# Substitutions in a nanobody against a Streptomyces helix-turn-helix protein

The target was a helix-turn-helix domain-containing protein from Streptomyces.

Target sequence: MDASTESPWLTVREVAQHYRVSTRTITRWVATGKIRSHRIGAGRLVRIHRSEIETEQQQQYLSEAS

Starting nanobody, numbered sequentially along the chain: QVQLVESGGGLVQAGGSLRLSCAASGSSFHIYNSGWYRQAPGKQRELVATINIAGNTNYADSVKGRFTISRDNAKNTVYLQMNSLKPEDTAVYYCRHRLRIGGRAGNYWGQGTQVTVSS

Predicted complex (target, then binder):
Amino acid sequence: MDASTESPWLTVREVAQHYRVSTRTITRWVATGKIRSHRIGAGRLVRIHRSEIETEQQQQYLSEAS
Amino acid sequence: QVQLVESGGGLVQAGGSLRLSCAASGSSFHIYNSGWYRQAPGKQRELVATINIAGNTNYADSVKGRFTISRDNAKNTVYLQMNSLKPEDTAVYYCRHRLRIGGRAGNYWGQGTQVTVSS
Repeated sequence: MDASTESPWLTVREVAQHYRVSTRTITRWVATGKIRSHRIGAGRLVRIHRSEIETEQQQQYLSEAS
Repeated sequence: QVQLVESGGGLVQAGGSLRLSCAASGSSFHIYNSGWYRQAPGKQRELVATINIAGNTNYADSVKGRFTISRDNAKNTVYLQMNSLKPEDTAVYYCRHRLRIGGRAGNYWGQGTQVTVSS
């Protein structure tokens, strides 16, 4: 088991970098229910599960899985 | 709930153009990503073009420079402008929307529209 591989949880900043938008945009998407998020820690840290975003690889996979 | 309405397919001569549309109608949803896929007889379905929630686009090499995906967020509609069509583009074209309705996200597919390019 390799626990040092990629985490399934992303920060708002990481999601914003993925889509090349501002963090304010991601916060608005979370607030309006477009992207689901979780709060962790006493500091109310926001995390977004990797399954909430679709990568180009996943988009290509949909055609191959048909 | 949500209905997908595809339009714009048909028969066209090589070198011609077609514009496909795929509207999602209903309430209380958001489109994350959309795409066009195609399947020719005897071949596997292939990705043609995608546009994500931020508006970033991606294209199959075989259609780059000839096809353009776009989106009208006010109409919840994705388009595929197909120019310089070739007989090799003949296929059933499927639109896909990835939507969240309430707490559930998933992929929704159109029924497909035939595009036939004659030489």

All structures and outcomes described here were computed, and no affinity was measured.

## 1. Binder position 98

Isoleucine in place of Arg98, in CDR3, likely made a far poorer binder than the template (the best design so far, initially the starting nanobody). Arginine had rested against Glu54 in a target loop, whereas the variant could not be placed reliably. A short, branched hydrocarbon may have suited this acidic site less well than a long, positive side chain.

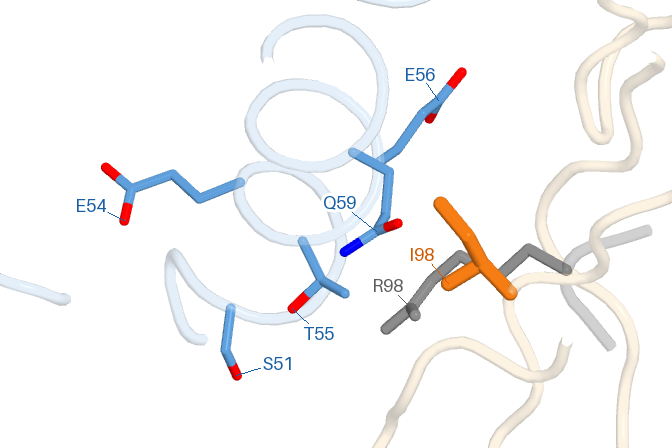
Isoleucine in place of Arg98 near target Ser51, Glu54 and Glu56, with the old side chain gray, the new one orange and target residues blue. These views use one predicted model apiece and draw its polar contacts as dashes; a bond that most other predictions lack is treated as absent in the text.

## 2. Binder positions 53 and 98

With leucine in place of Ile53 and glutamate in place of Arg98, predicted affinity declined steeply. Ile53, in CDR2, had packed against target Tyr19 and Trp29, but the variant had no dependable binding mode. Repulsion between the new glutamate and target Glu54 was a plausible cause, although the substitutions were not separated. The template was unchanged.

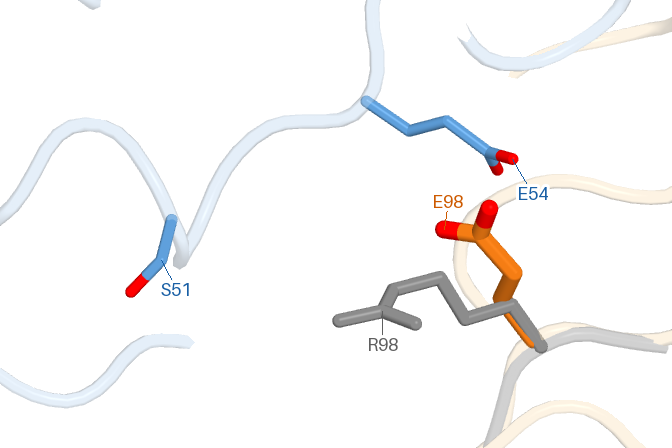
Glutamate in place of Arg98, overlaid on the template's pose beside target Ser51 and Glu54.

## 3. Binder positions 54 and 96

Introduced into the template, tyrosine in place of Ala54 and valine in place of Arg96 produced a large loss in predicted binding. Ala54, in CDR2, had lain against target Tyr19 and Trp29, while Arg96, in CDR3, had formed a salt bridge with target Glu54 and touched Leu62. No credible complex emerged. Crowding at the aromatic patch, loss of the charge pair, or both could have been responsible.

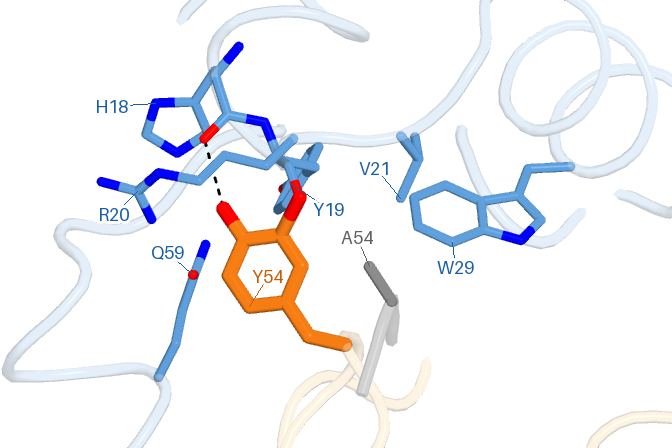
Tyrosine in place of Ala54, with target Tyr19, Arg20, Val21 and Trp29.

## 4. Binder position 32

The variant with alanine in place of Tyr32, in CDR1, showed essentially unchanged predicted binding. Tyrosine had only grazed target Lys34 and Glu52, and alanine made no lasting contact, suggesting that the ring contributed little. Binder His30 and Ile53 gained packing on target Gly33 and Lys34, respectively, while binder Asn56 lost its hydrogen bond to target Arg20. The substitution was not retained.

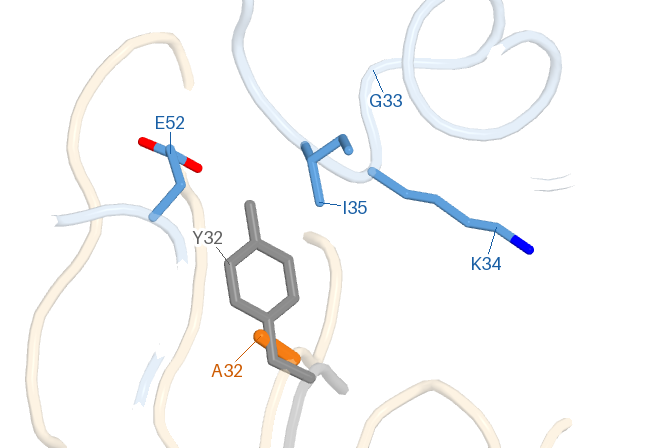
Alanine in place of Tyr32, near target Gly33, Lys34 and Glu52.

## 5. Binder positions 32 and 53

The effect of leucine in place of both Tyr32 and Ile53 on predicted binding was positive, and this design became the template. Leu32 packed on target Lys34, which tyrosine had hardly reached. Leu53 kept the contact with target Trp29 but exchanged Tyr19 for Lys34 and Ile35. Binder His30 and Arg100 gained hydrogen bonds to the target backbone at Thr32 and Lys34, respectively, and framework Trp109 met target Leu62, although the bond from binder Asn56 to target Arg20 was lost.

The leucines may have fitted well around the hydrocarbon stem of the lysine, but neither could be credited alone. Leu53 had also appeared in design 2, where the accompanying glutamate now seemed the likelier liability.

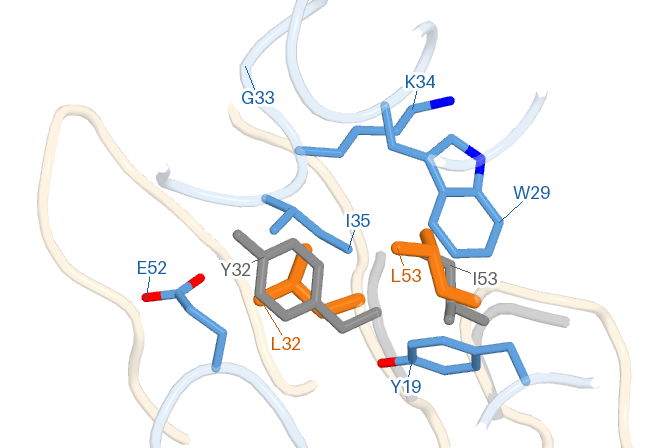
Leucine in place of Tyr32 and Ile53, with target Tyr19, Trp29, Lys34 and Ile35.

## 6. Binder positions 53 and 56

Threonine in place of Leu53, together with glutamate in place of Asn56, likely gave a much poorer binder than the template. Leu53 had covered target Trp29, Lys34 and Ile35, whereas Asn56, also in CDR2, had only brushed target His18, Tyr19 and Arg20. The variant's position was unresolved. The smaller, more polar threonine may have weakened hydrophobic packing, though the glutamate could also have contributed.

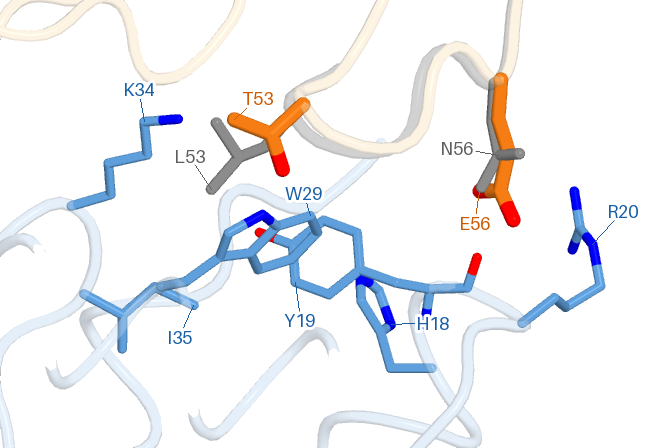
Threonine in place of Leu53 and glutamate in place of Asn56, overlaid on the template's pose near target Tyr19, Arg20, Trp29 and Lys34.

## 7. Binder positions 32 and 100

For the variant with phenylalanine in place of Leu32 and serine in place of Arg100, predicted affinity fell sharply, and no reliable complex was obtained. Leu32 had packed on target Lys34. Arg100, in CDR3, had bonded to the backbone of that lysine and paired with target Glu52, despite lying near the target's positive Arg36. Serine lacked the reach and charge for this role, but its effect could not be distinguished from that of the ring.

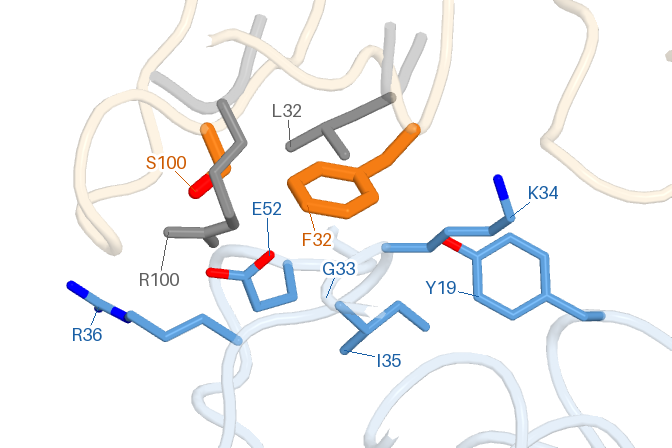
Phenylalanine in place of Leu32 and serine in place of Arg100, with target Lys34, Arg36 and Glu52.

## 8. Binder position 54

The variant with phenylalanine in place of Ala54 showed far poorer predicted binding and no well-defined placement. Alanine had fitted against the helical target residues Tyr19 and Trp29. Together with the tyrosine in design 3, this isolated substitution suggested that the site had too little room for an aromatic ring.

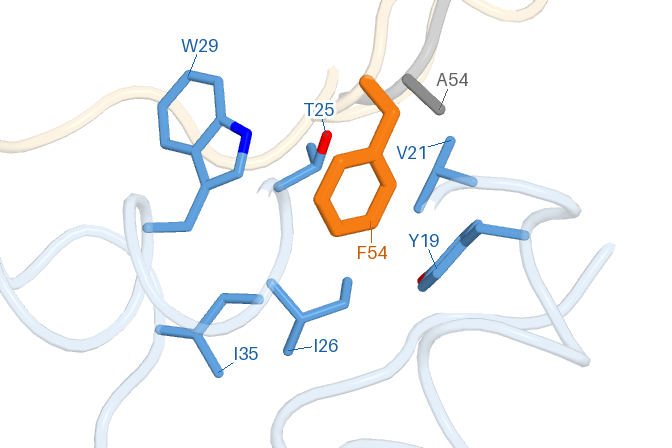
Phenylalanine in place of Ala54, among target Tyr19, Val21, Ile26 and Trp29.

## 9. Binder positions 30 and 100

The effect of isoleucine in place of His30 and histidine in place of Arg100 on predicted binding was strongly negative. Ile30, in CDR1, still touched target Lys34 but lacked histidine's hydrogen bond to the target's Thr32 backbone. His100 packed on target Arg36, without the Glu52 salt bridge or the Lys34 backbone bond. Binder Leu53 also left target Lys34, while binder Arg98 gained packing on target Glu54. The lost polar contacts at either substituted position could have explained the decline.

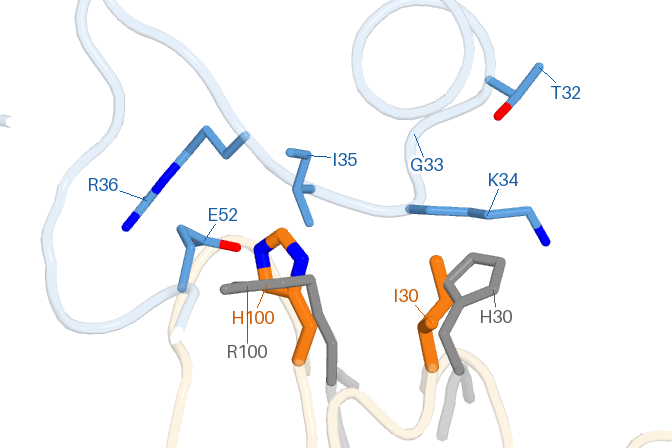
Isoleucine in place of His30 and histidine in place of Arg100, with target Thr32, Lys34, Arg36 and Glu52.

## 10. Binder position 53

Lysine in place of Leu53 likely made a far poorer binder than the template. Leucine had nestled against target Trp29, Lys34 and Ile35, whereas the variant could not be positioned with confidence. A positive charge was probably ill suited to a largely hydrophobic patch that already bordered a lysine.

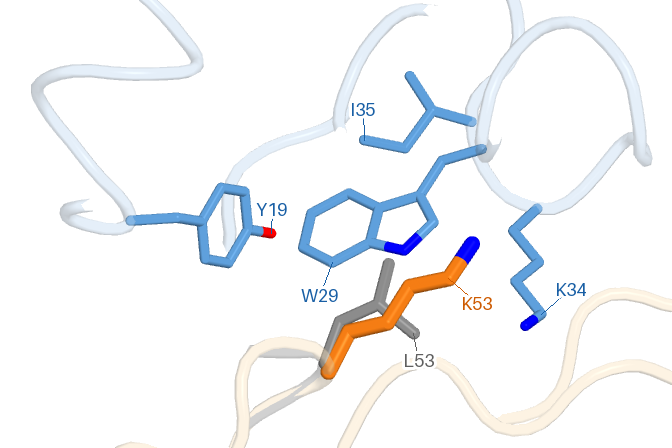
Lysine in place of Leu53, overlaid on the template's pose beside target Trp29, Lys34 and Ile35.

## 11. Binder position 52

With phenylalanine in place of Asn52, in CDR2, predicted affinity declined greatly. Asparagine had touched target Tyr19, but the ring lay against target Glu54, Thr55, Glu56 and Gln59. Binder Arg96 traded its salt bridge with target Glu54 for a hydrogen bond to Gln59, which binder Leu47 also reached, and binder Leu53 lost target Lys34. The new packing on a polar surface apparently did not repay these losses.

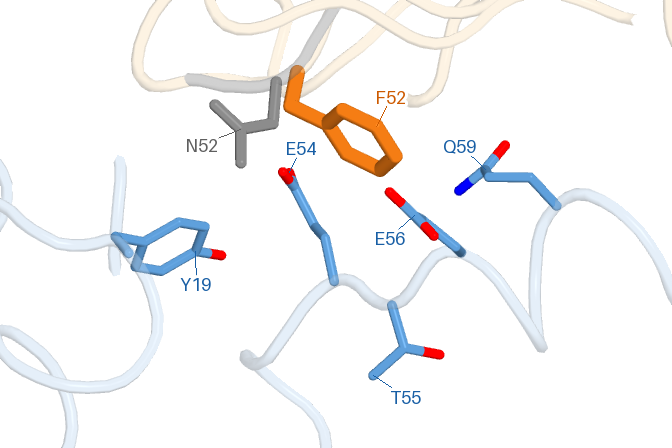
Phenylalanine in place of Asn52, with target Tyr19, Glu54, Glu56 and Gln59.

## 12. Binder position 107

Introduced into the template, glycine in place of Asn107, in CDR3, produced a loss in predicted binding. Asparagine had only skimmed target Glu54 and Leu62, and glycine made no stable contact. The binder nevertheless shifted: framework Tyr37 left target Gln59, Leu62 and Ser63 for Glu56, and framework Leu47 met target Gln57. The small local change did not explain this movement, though added loop flexibility may have played a part.

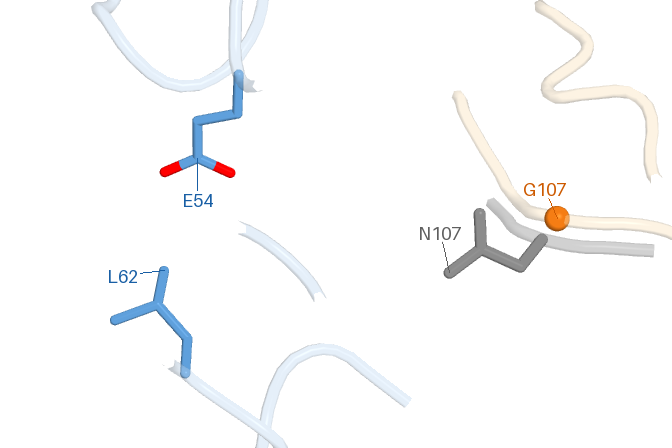
Glycine in place of Asn107, near target Glu54 and Leu62.

## 13. Binder positions 96 and 107

The variant with tyrosine in place of Arg96 and isoleucine in place of Asn107 showed poorer predicted binding. Tyr96 reached target Glu54 with a hydrogen bond rather than a salt bridge, and Ile107 took over the packing on target Leu62. Binder Arg98 gained a bond to the target's Glu52 backbone, but binder Leu47, Thr50 and Asn58 lost contacts with target Gln60, Gln59 and Glu56, respectively. A neutral hydroxyl may have replaced the charge inadequately, although neither substitution was isolated.

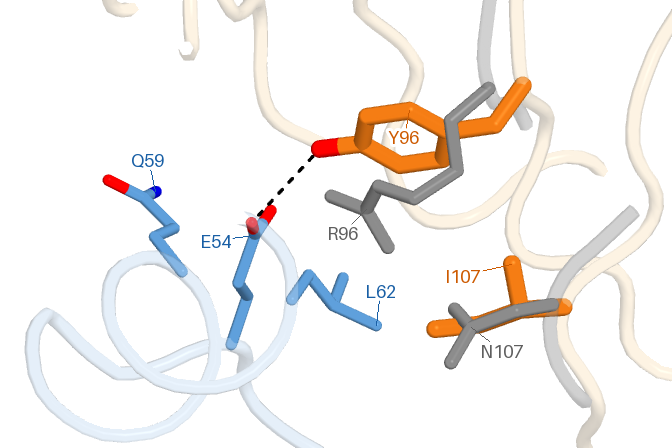
Tyrosine in place of Arg96 and isoleucine in place of Asn107, with target Glu54, Gln59 and Leu62.

## 14. Binder position 96

The effect of tryptophan in place of Arg96 on predicted binding was negative. The indole packed on target Gln59, giving up both the Glu54 salt bridge and the Leu62 contact. This single substitution suggested that aromatic bulk could not replace arginine's combination of a charged tip and a hydrocarbon stem.

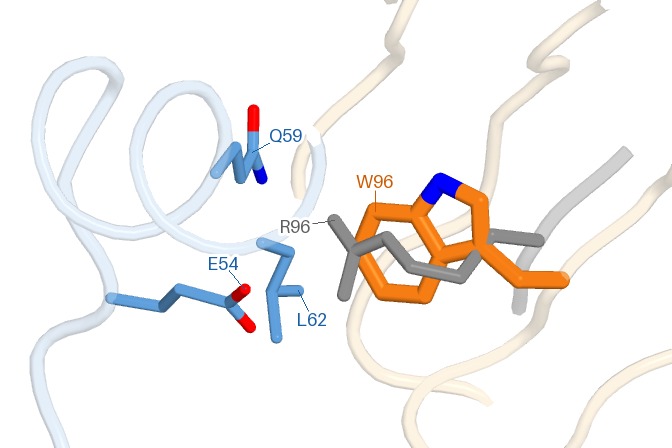
Tryptophan in place of Arg96, with target Glu54, Gln59 and Leu62.

## 15. Binder position 30

Tryptophan in place of His30 likely made a better binder than the template, and was carried forward. Like histidine, it hydrogen-bonded to the target's Thr32 backbone and packed on Lys34, while framework Leu47 gained a contact with target Gln59. The similar contacts did not fully explain the gain. The larger ring may have covered the lysine better while retaining the hydrogen-bond donor that isoleucine had lacked.

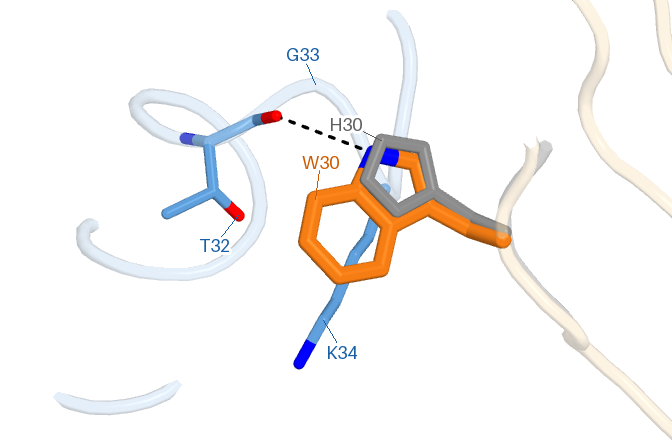
Tryptophan in place of His30, beside target Thr32, Gly33 and Lys34.

## 16. Binder positions 33 and 96

For the variant with lysine in place of both Asn33 and Arg96, predicted affinity dropped steeply. Asn33, in CDR1, had packed on target Glu54. Lys33 bonded to that residue's backbone, paired with target Glu56 and touched Gln59. Lys96, however, lost target Glu54 and Leu62 and scarcely reached Gln59, and binder Tyr37 lost target Gln59, Leu62 and Ser63. The new salt bridge apparently did not compensate.

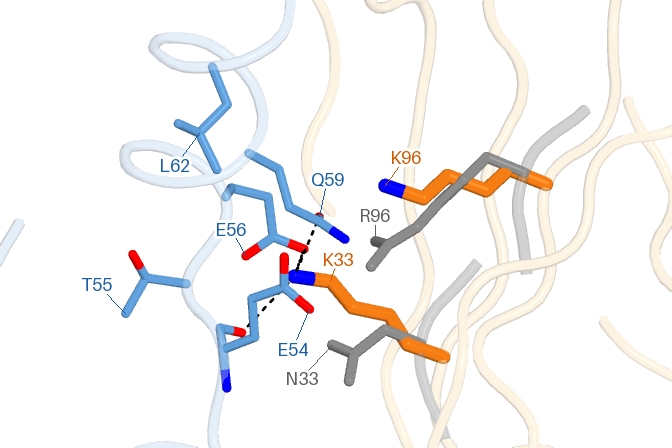
Lysine in place of Asn33 and Arg96, with target Glu54, Glu56, Gln59 and Leu62.

## 17. Binder position 98

Introduced into the template, tyrosine in place of Arg98 lowered predicted binding. In this template, arginine had hydrogen-bonded to the target's Ser51 backbone, whereas tyrosine packed on target Glu54. Binder Trp30 also lost its bond to target Thr32, and binder Leu47 and Leu53 lost target Gln59 and Ile35, respectively. As with isoleucine and glutamate, the result suggested a preference for a long, positive hydrogen-bond donor here.

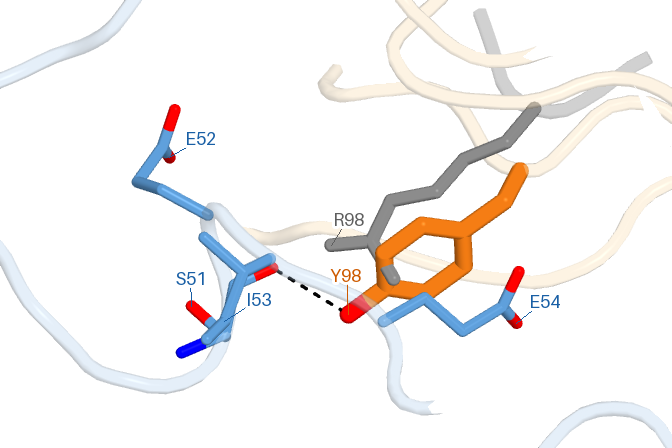
Tyrosine in place of Arg98, with target Ser51, Glu52 and Glu54.

## 18. Binder positions 56 and 96

The variant with isoleucine in place of Asn56 and lysine in place of Arg96 showed much poorer predicted binding. Ile56 packed on target Tyr19 and Arg20, which asparagine had only grazed, and Lys96 paired with target Glu56 instead of Glu54. The binder shifted, with its Tyr37 bonding to target Glu56 rather than the Gln59 backbone, and its Leu32 and Asn33 losing target Lys34 and Glu54, respectively. Both designs containing Lys96 thus hinted that charge alone was insufficient, although each carried another substitution.

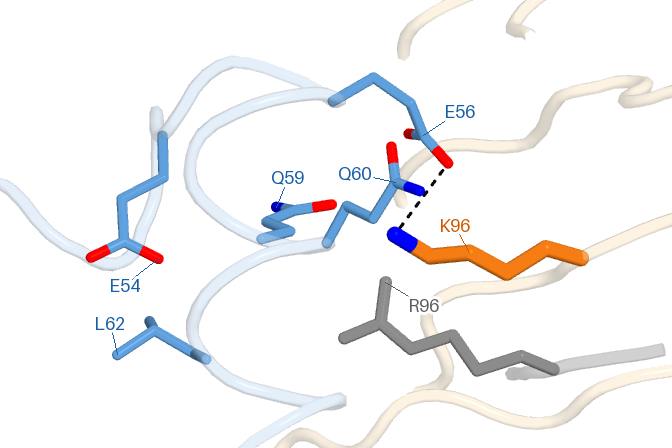
Lysine in place of Arg96, with target Glu54, Glu56, Gln59 and Leu62.

## The best design and the target's preferences

Design 15 was the best overall, carrying tryptophan in place of His30 and leucine in place of Tyr32 and Ile53. It was predicted to bind far better than the starting nanobody, with moderate confidence in the modelled interface.

Final sequence: QVQLVESGGGLVQAGGSLRLSCAASGSSFWILNSGWYRQAPGKQRELVATINLAGNTNYADSVKGRFTISRDNAKNTVYLQMNSLKPEDTAVYYCRHRLRIGGRAGNYWGQGTQVTVSS

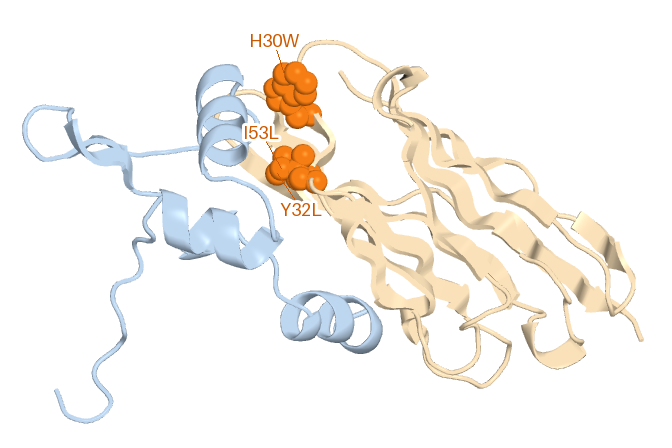
The whole final complex, with the target pale blue, the binder pale orange and the side chains that differ from the start as orange spheres.

The predictions favored close packing around target Trp29, Lys34 and Ile35. This came from leucines at binder positions 32 and 53, adopted as a pair, and from a large ring at position 30 that could also hydrogen-bond to the target's Thr32 backbone. Beside target Tyr19, they favored the small binder residues Asn52 and Ala54.

They also favored keeping the CDR3 arginines: Arg96 paired with target Glu54, Arg98 bonded to the target's Ser51 backbone, and Arg100 paired with target Glu52, though Arg100 was never varied alone. Framework Tyr37, Arg45, Leu47 and Trp109 engaged the target's C-terminal stretch from Gln59 to Ser66, and designs that dislodged Tyr37 were predicted to bind less well.

The predictions argued against aromatic rings at binder positions 52 and 54, lysine at 53, glycine at 107, and every tested replacement of those arginines, including lysine at 96.